# Designing a minibinder against a cupin domain protein

A tryptophan on a beta strand is the most distinctive residue of this site, which also takes in a glutamate, an arginine and several loops. The target is a cupin domain-containing protein from a Trueperaceae bacterium, and the binder is a helical miniprotein of 79 residues.

Target sequence: MSLTRYDLAAAFAPSESGASRKLLISAPGLKVLYLSLMPGQGMPVHNHPGCTVTIQGMVGEATVWLEGEAHRLTSQELVTFSGELSVSPRNLSDAPAGVLISLVEAPMSTP

Starting binder: SSERRREDLIHMIAVTFAYWGGVDEKELEGMFKAAGLSLELVKKVIRTMKAARKELKKKGKSNKEIVAVLKRILRKLFQ

Predicted starting complex, target first:
Amino acid sequence: MSLTRYDLAAAFAPSESGASRKLLISAPGLKVLYLSLMPGQGMPVHNHPGCTVTIQGMVGEATVWLEGEAHRLTSQELVTFSGELSVSPRNLSDAPAGVLISLVEAPMSTP
Amino acid sequence: SSERRREDLIHMIAVTFAYWGGVDEKELEGMFKAAGLSLELVKKVIRTMKAARKELKKKGKSNKEIVAVLKRILRKLFQ
Repeated sequence: MSLTRYDLAAAFAPSESGASRKLLISAPGLKVLYLSLMPGQGMPVHNHPGCTVTIQGMVGEATVWLEGEAHRLTSQELVTFSGELSVSPRNLSDAPAGVLISLVEAPMSTP
Repeated sequence: SSERRREDLIHMIAVTFAYWGGVDEKELEGMFKAAGLSLELVKKVIRTMKAARKELKKKGKSNKEIVAVLKRILRKLFQ
């Protein structure tokens, strides 16, 4: 049995040069990444077909643009939605923000 | 609502220009379409936000002050 431990405080690394994405976990059917954003930064609109997406607020306040609607997300808040939907995580606040994102694929049903 | 979506977009544009200095034109087109705004306004918005930000920075305005001014300009442009 093995356990891999990640320090999420150390993963938070906002950068003036652009949005910071750190892939923490990459396993079959699971990706977990930390996204760090200075004010005005974000990821362009995109989706994750075949996945369920979660976004957990970690530091500060992020805004999740989902299908053209803005949803604010602060620490201790968690949102989940279908990866078929178009999403853009952004920092529209005046301080650095961090979010933890999980992408979970549906299992293959074919034997 | 369309009024809430428009105000959210105004806030995003103002913050992004004030703090980051710009928004990709193609991405802004998609957002305008989603908000029911004319795509003909996109280039005018980008030009106006850049010019206003430049002048406000010269006057020593803070980013928060710049956001407030840019939002007022955007509300007029979207009328």

All structures and outcomes here come from computer predictions, not measurements. Each trial makes replacements in the best binder so far, called the incumbent, and is compared with it. Initially, the binder's first helix runs past the target's Glu69, Trp65, Leu92 and Pro39, while its second and fourth helices reach the target's Arg90 and Asp94.

Trial 1. If glutamine goes in place of Trp20, binding is predicted to be better. On the first helix, the tryptophan lies against the target's Ser17, Gly18, Gly40 and Gln41. Glutamine keeps the last two contacts and hydrogen-bonds to the backbone of the target's Pro39, although binder Glu27 loses its bond to the backbone of target Val45. An amide may suit this loop's accessible backbone better than a bulky ring does. This design becomes the incumbent.

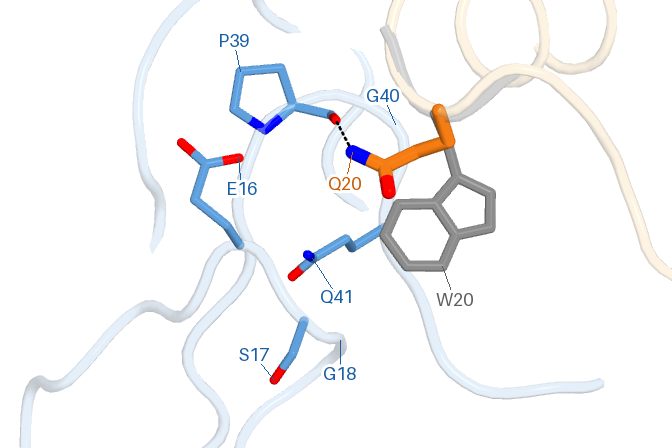
Glutamine in place of Trp20 near target Pro39, Gly40 and Gln41, with the old side chain gray, the new one orange and target residues blue. The close-ups each come from a single predicted structure, whose polar contacts are dashed; the description keeps to bonds found in a majority of the models.

Trial 2. With lysine in place of Arg5, alanine in place of Leu9, proline in place of Gln20 and lysine in place of Glu27, computed affinity turns out much lower. Pro20 loses the hydrogen bond to target Pro39 and may distort the helix. Lys27 puts a positive charge near target Arg90, where there was a salt bridge. Either could hurt, and the incumbent stays.

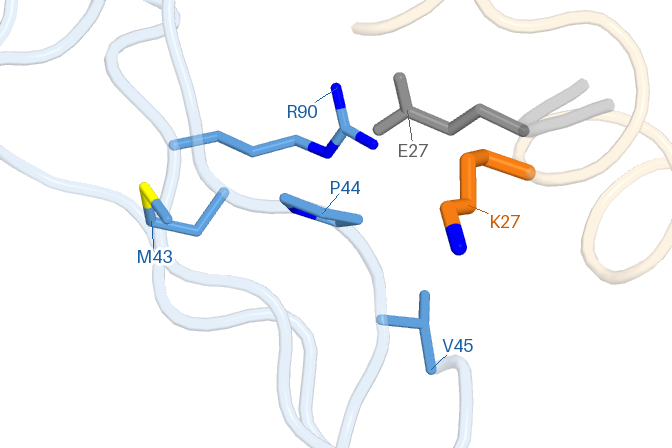
Lysine in place of Glu27, with target Pro44, Val45 and Arg90.

Trial 3. Given valine in place of Thr16, tyrosine in place of Arg53, isoleucine in place of Val69 and methionine in place of Phe78, the binder is expected to hold about as well as the incumbent. Val16 settles against target Gly40, which threonine only grazes. The other three positions make no lasting target contact, before or after. None is carried forward.

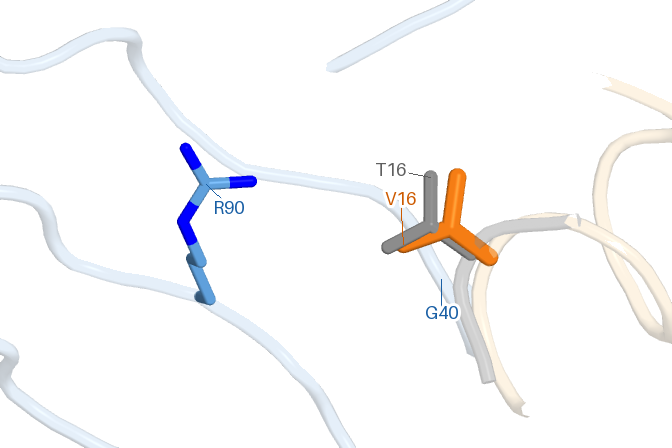
Valine in place of Thr16, with target Gly40 and Arg90.

Trial 4. If phenylalanine goes in place of Met12, tyrosine in place of Gln20, leucine in place of Met31 and leucine in place of Val42, predicted binding is far poorer. Phe12 keeps methionine's partners, Leu31 meets target Trp65, and Leu42 lies outside the interface. Tyr20 trades the bond to target Pro39 for one to target Gln41. That trade may be costly, but this trial cannot isolate it. The set is discarded.

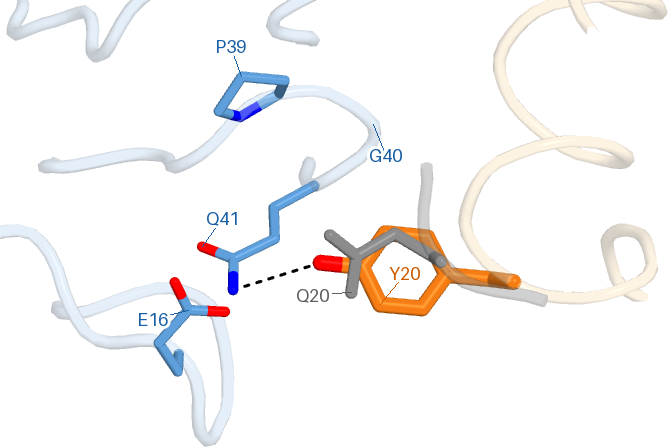
Tyrosine in place of Gln20, with target Pro39, Gly40 and Gln41.

Trial 5. Following glutamine in place of Arg5, tyrosine in place of Gln20, arginine in place of Glu27 and serine in place of Lys64, modelled affinity is much lower. No reliable bound arrangement emerges. The side chains that bridge to the target's Glu69, Arg90 and Asp94 are all replaced at once, a plausible cause. The incumbent stands.

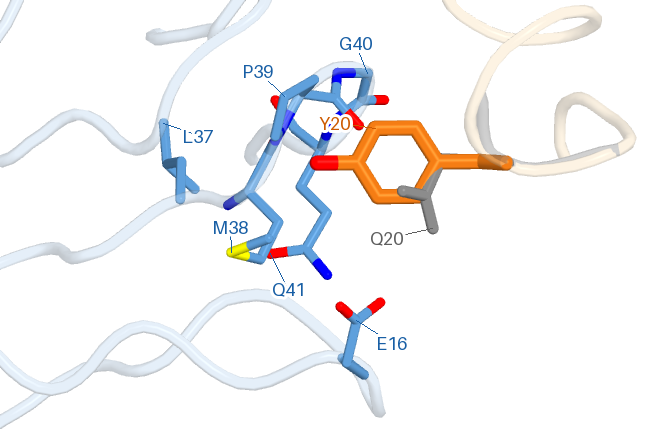
Tyrosine in place of Gln20, overlaid on the incumbent's pose near target Pro39, Gly40 and Gln41.

Trial 6. With tryptophan in place of Met12, the binder is predicted to hold the target much as the incumbent does. Methionine sits among the target's Trp65, Arg90 and Leu92. Tryptophan keeps the last two, while binder Met31 takes up contact with Trp65. There seems to be room for a large ring, but methionine stays.

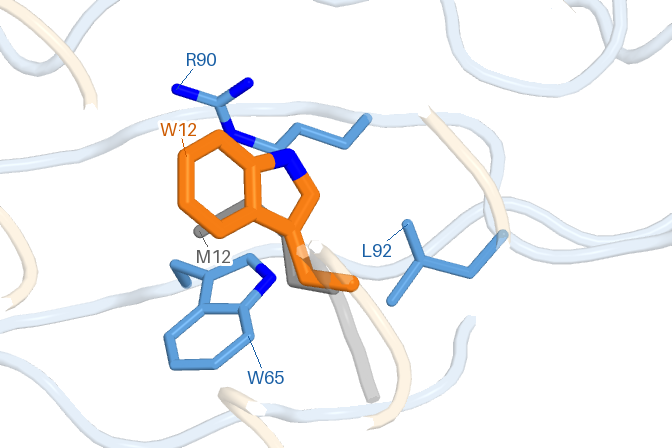
Tryptophan in place of Met12, with target Trp65, Arg90 and Leu92.

Trial 7. If glutamate goes in place of Val15, binding is expected to be far poorer. Valine rests on target Leu92 from the first helix, and without it the complex cannot be placed with confidence. Pressing a charge against leucine probably strips away water with nothing to compensate. Val15 is kept.

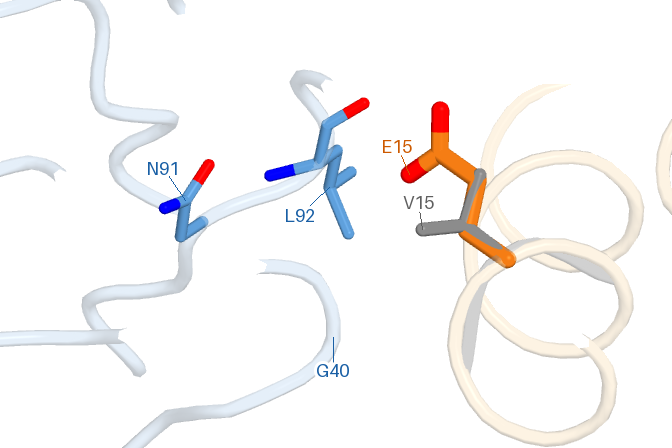
Glutamate in place of Val15, overlaid on the incumbent's pose near target Asn91 and Leu92.

Trial 8. Computed affinity following glutamate in place of Tyr19 is lower. Tyrosine spans the target's Pro39 and Asp94, whereas glutamate touches only Pro39, and binder Lys64 also loses its packing against Asp94. Losing the ring and bringing two acids close together could both contribute. Tyr19 is kept.

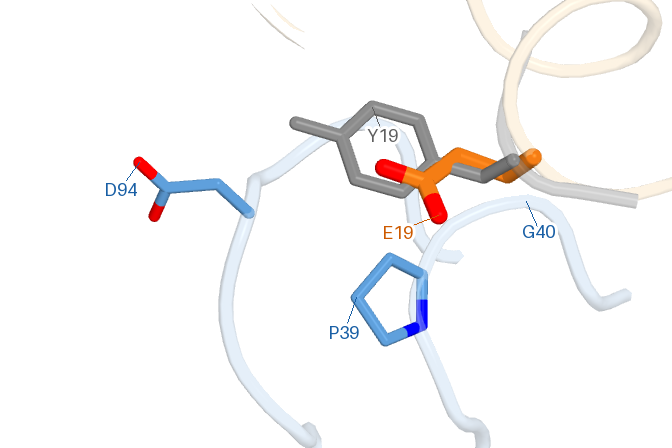
Glutamate in place of Tyr19, with target Pro39 and Asp94.

Trial 9. With asparagine in place of Asp8, the binder is expected to match the incumbent, near enough. Both side chains lie against the target's Trp65 and Ala70. They have nearly the same shape, which suggests the charge matters little here. Asp8 remains.

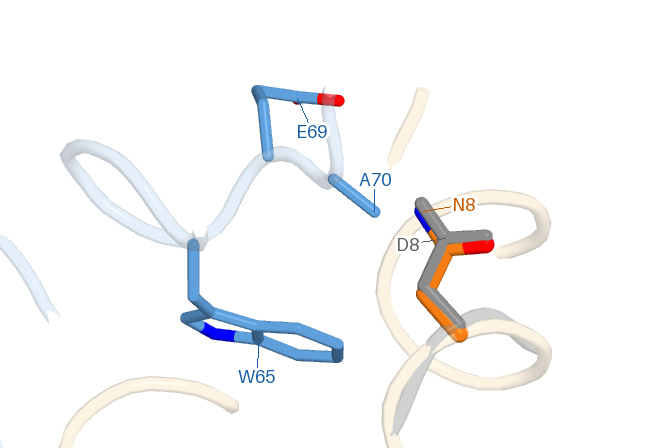
Asparagine in place of Asp8, with target Trp65, Glu69 and Ala70.

Trial 10. If lysine goes in place of Arg5, isoleucine in place of Asp8, methionine in place of Leu9 and tyrosine in place of Lys64, predicted binding is far poorer. The salt bridges to the target's Glu69 and Asp94 both vanish, and Ile8 no longer touches target Trp65. The blame cannot be divided, and the incumbent stays.

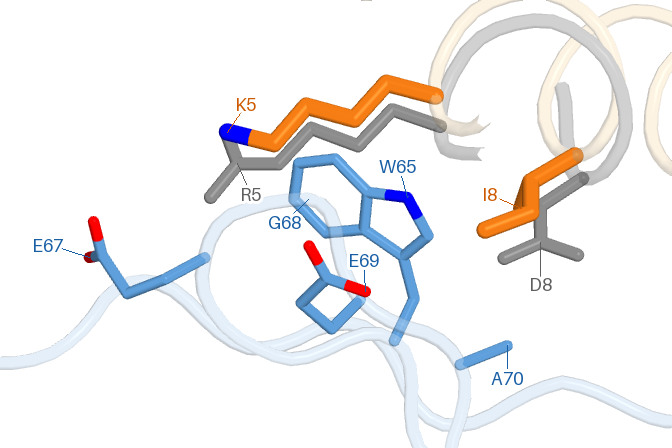
Lysine in place of Arg5 and isoleucine in place of Asp8, with target Trp65, Glu69 and Ala70.

Trial 11. Following asparagine in place of Asp8, lysine in place of Met12, alanine in place of Glu27 and glutamine in place of Lys64, modelled affinity falls sharply. No dependable pose is found. Asn8 is tolerated alone, so suspicion falls on the others: Lys12 brings a charge to a greasy patch beside target Arg90, and two salt-bridging side chains are gone. Nothing is kept.

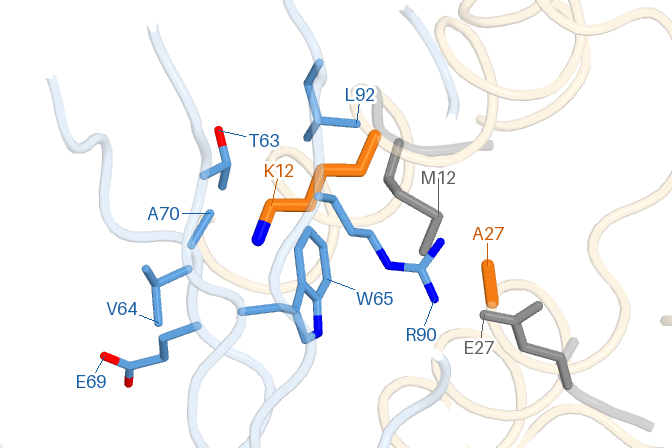
Lysine in place of Met12 and alanine in place of Glu27, overlaid on the incumbent's pose near target Trp65, Arg90 and Leu92.

Trial 12. Given asparagine in place of Leu9, tyrosine in place of Met12, tyrosine in place of Gln20 and aspartate in place of Glu27, the binder is predicted to hold far more loosely. Its placement is too uncertain for contacts to explain why. Tyr20 recurs from other poor designs, but never appears alone. The incumbent stands.

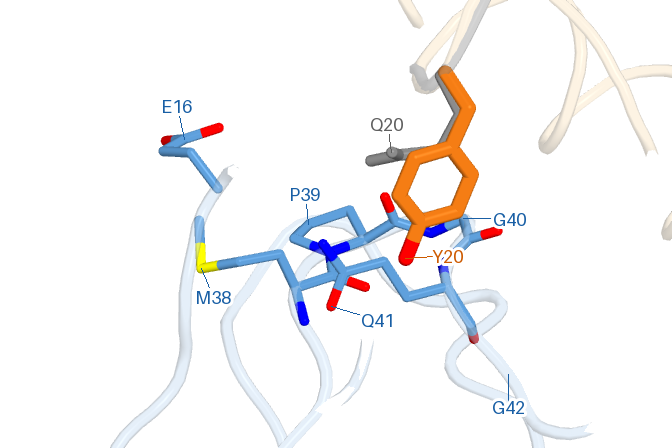
Tyrosine in place of Gln20, overlaid on the incumbent's pose near target Pro39, Gly40 and Gln41.

Trial 13. If serine goes in place of Arg5, phenylalanine in place of Val15, tyrosine in place of Gln20 and leucine in place of Met31, binding is expected to be much poorer. Again there is no trustworthy pose. Serine cannot form a salt bridge with target Glu69, and phenylalanine may crowd target Leu92. All four are dropped.

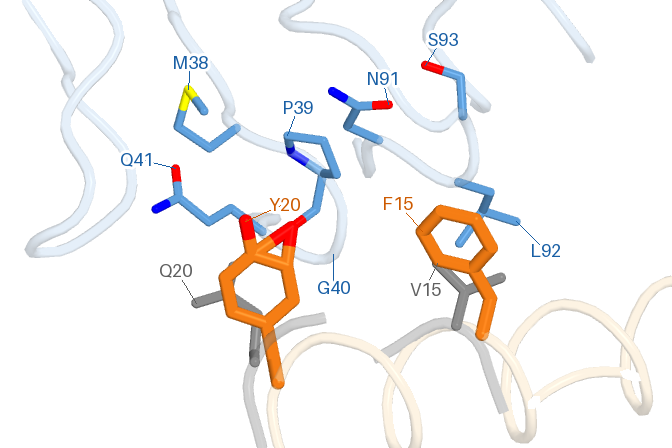
Tyrosine in place of Gln20 and phenylalanine in place of Val15, with target Pro39, Gln41 and Leu92.

Trial 14. Computed affinity following glutamine in place of Glu27 is essentially unchanged. This second-helix residue gives up its salt bridge to target Arg90, stays against target Pro44, and gains packing and a backbone hydrogen bond with target Val45. The new contacts seem to offset the loss. Glu27 remains.

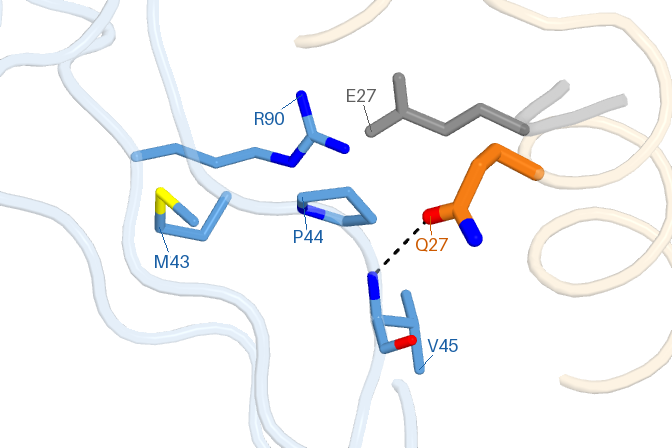
Glutamine in place of Glu27, with target Pro44, Val45 and Arg90.

Trial 15. With aspartate in place of Arg5, glycine in place of Leu9, arginine in place of Met12 and threonine in place of Val15, the binder is predicted to hold far more loosely. No convincing complex forms. Asp5 and Arg12 would face like charges in the target's Glu69 and Arg90, glycine tends to weaken helices, and threonine adds polarity beside target Leu92. The incumbent stays.

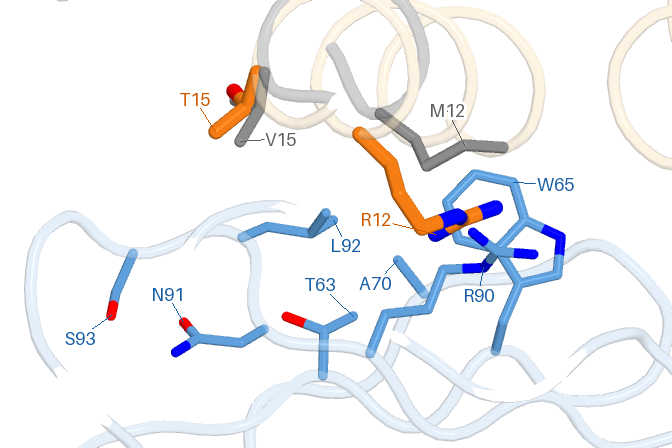
Arginine in place of Met12 and threonine in place of Val15, overlaid on the incumbent's pose near target Trp65, Arg90 and Leu92.

Trial 16. If phenylalanine goes in place of Met12, leucine in place of Val42, arginine in place of Lys64 and isoleucine in place of Val69, predicted binding is better. Phe12 keeps the target's Trp65, Arg90 and Leu92 as partners, and binder Met31 now touches Trp65 too. Arg64 preserves the salt bridge to target Asp94, while Leu42 and Ile69 lie outside the interface. Snugger packing is plausible, but no single replacement can take the credit. All four are carried forward. Since trial 4 also has Phe12 and Leu42, its drop more likely involves Tyr20 or Leu31.

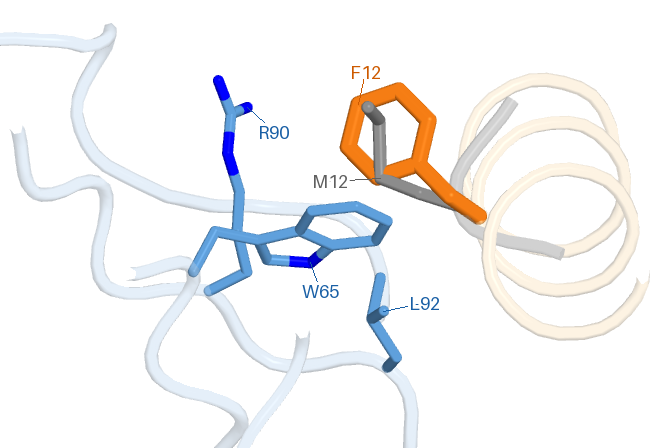
Phenylalanine in place of Met12, with target Trp65, Arg90 and Leu92.

The best design overall is that of trial 16, which includes Gln20 from trial 1. It is predicted to bind far better than the starting binder, with a confidently modelled interface.

Final binder: SSERRREDLIHFIAVTFAYQGGVDEKELEGMFKAAGLSLELLKKVIRTMKAARKELKKKGKSNREIVAILKRILRKLFQ

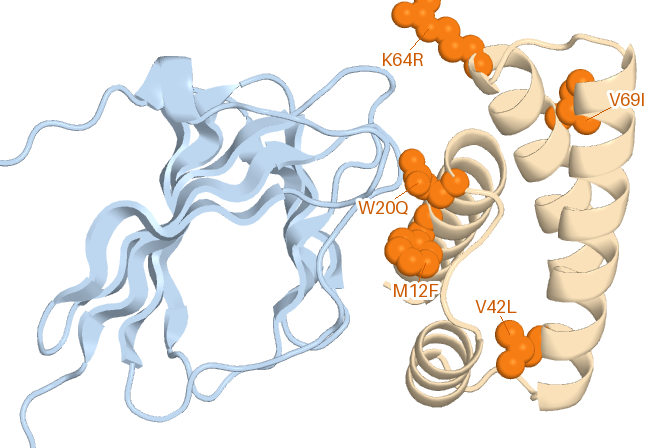
The final complex, with the target pale blue, the binder pale orange and side chains that differ from the start as orange spheres.

The predictions favor a nonpolar core against the target's Trp65 and Leu92: a large hydrophobic side chain at binder position 12, valine at 15 and methionine at 31, with His11 bonding to the Leu92 backbone. Beside the target's Pro39, they favor tyrosine at binder position 19 and glutamine at 20.

Around this core, the favored design sets binder Arg5 against target Glu69 and binder Arg64 against target Asp94, though neither is tested alone. Binder positions 8 and 27 accept either the acid or its amide.

The clearest things to avoid are glutamate at binder position 15 and, less severely, at 19. On weaker evidence from combined replacements, the predictions also disfavor tyrosine or proline at 20, positive charge at 12 or 27, and removing several salt bridges at once.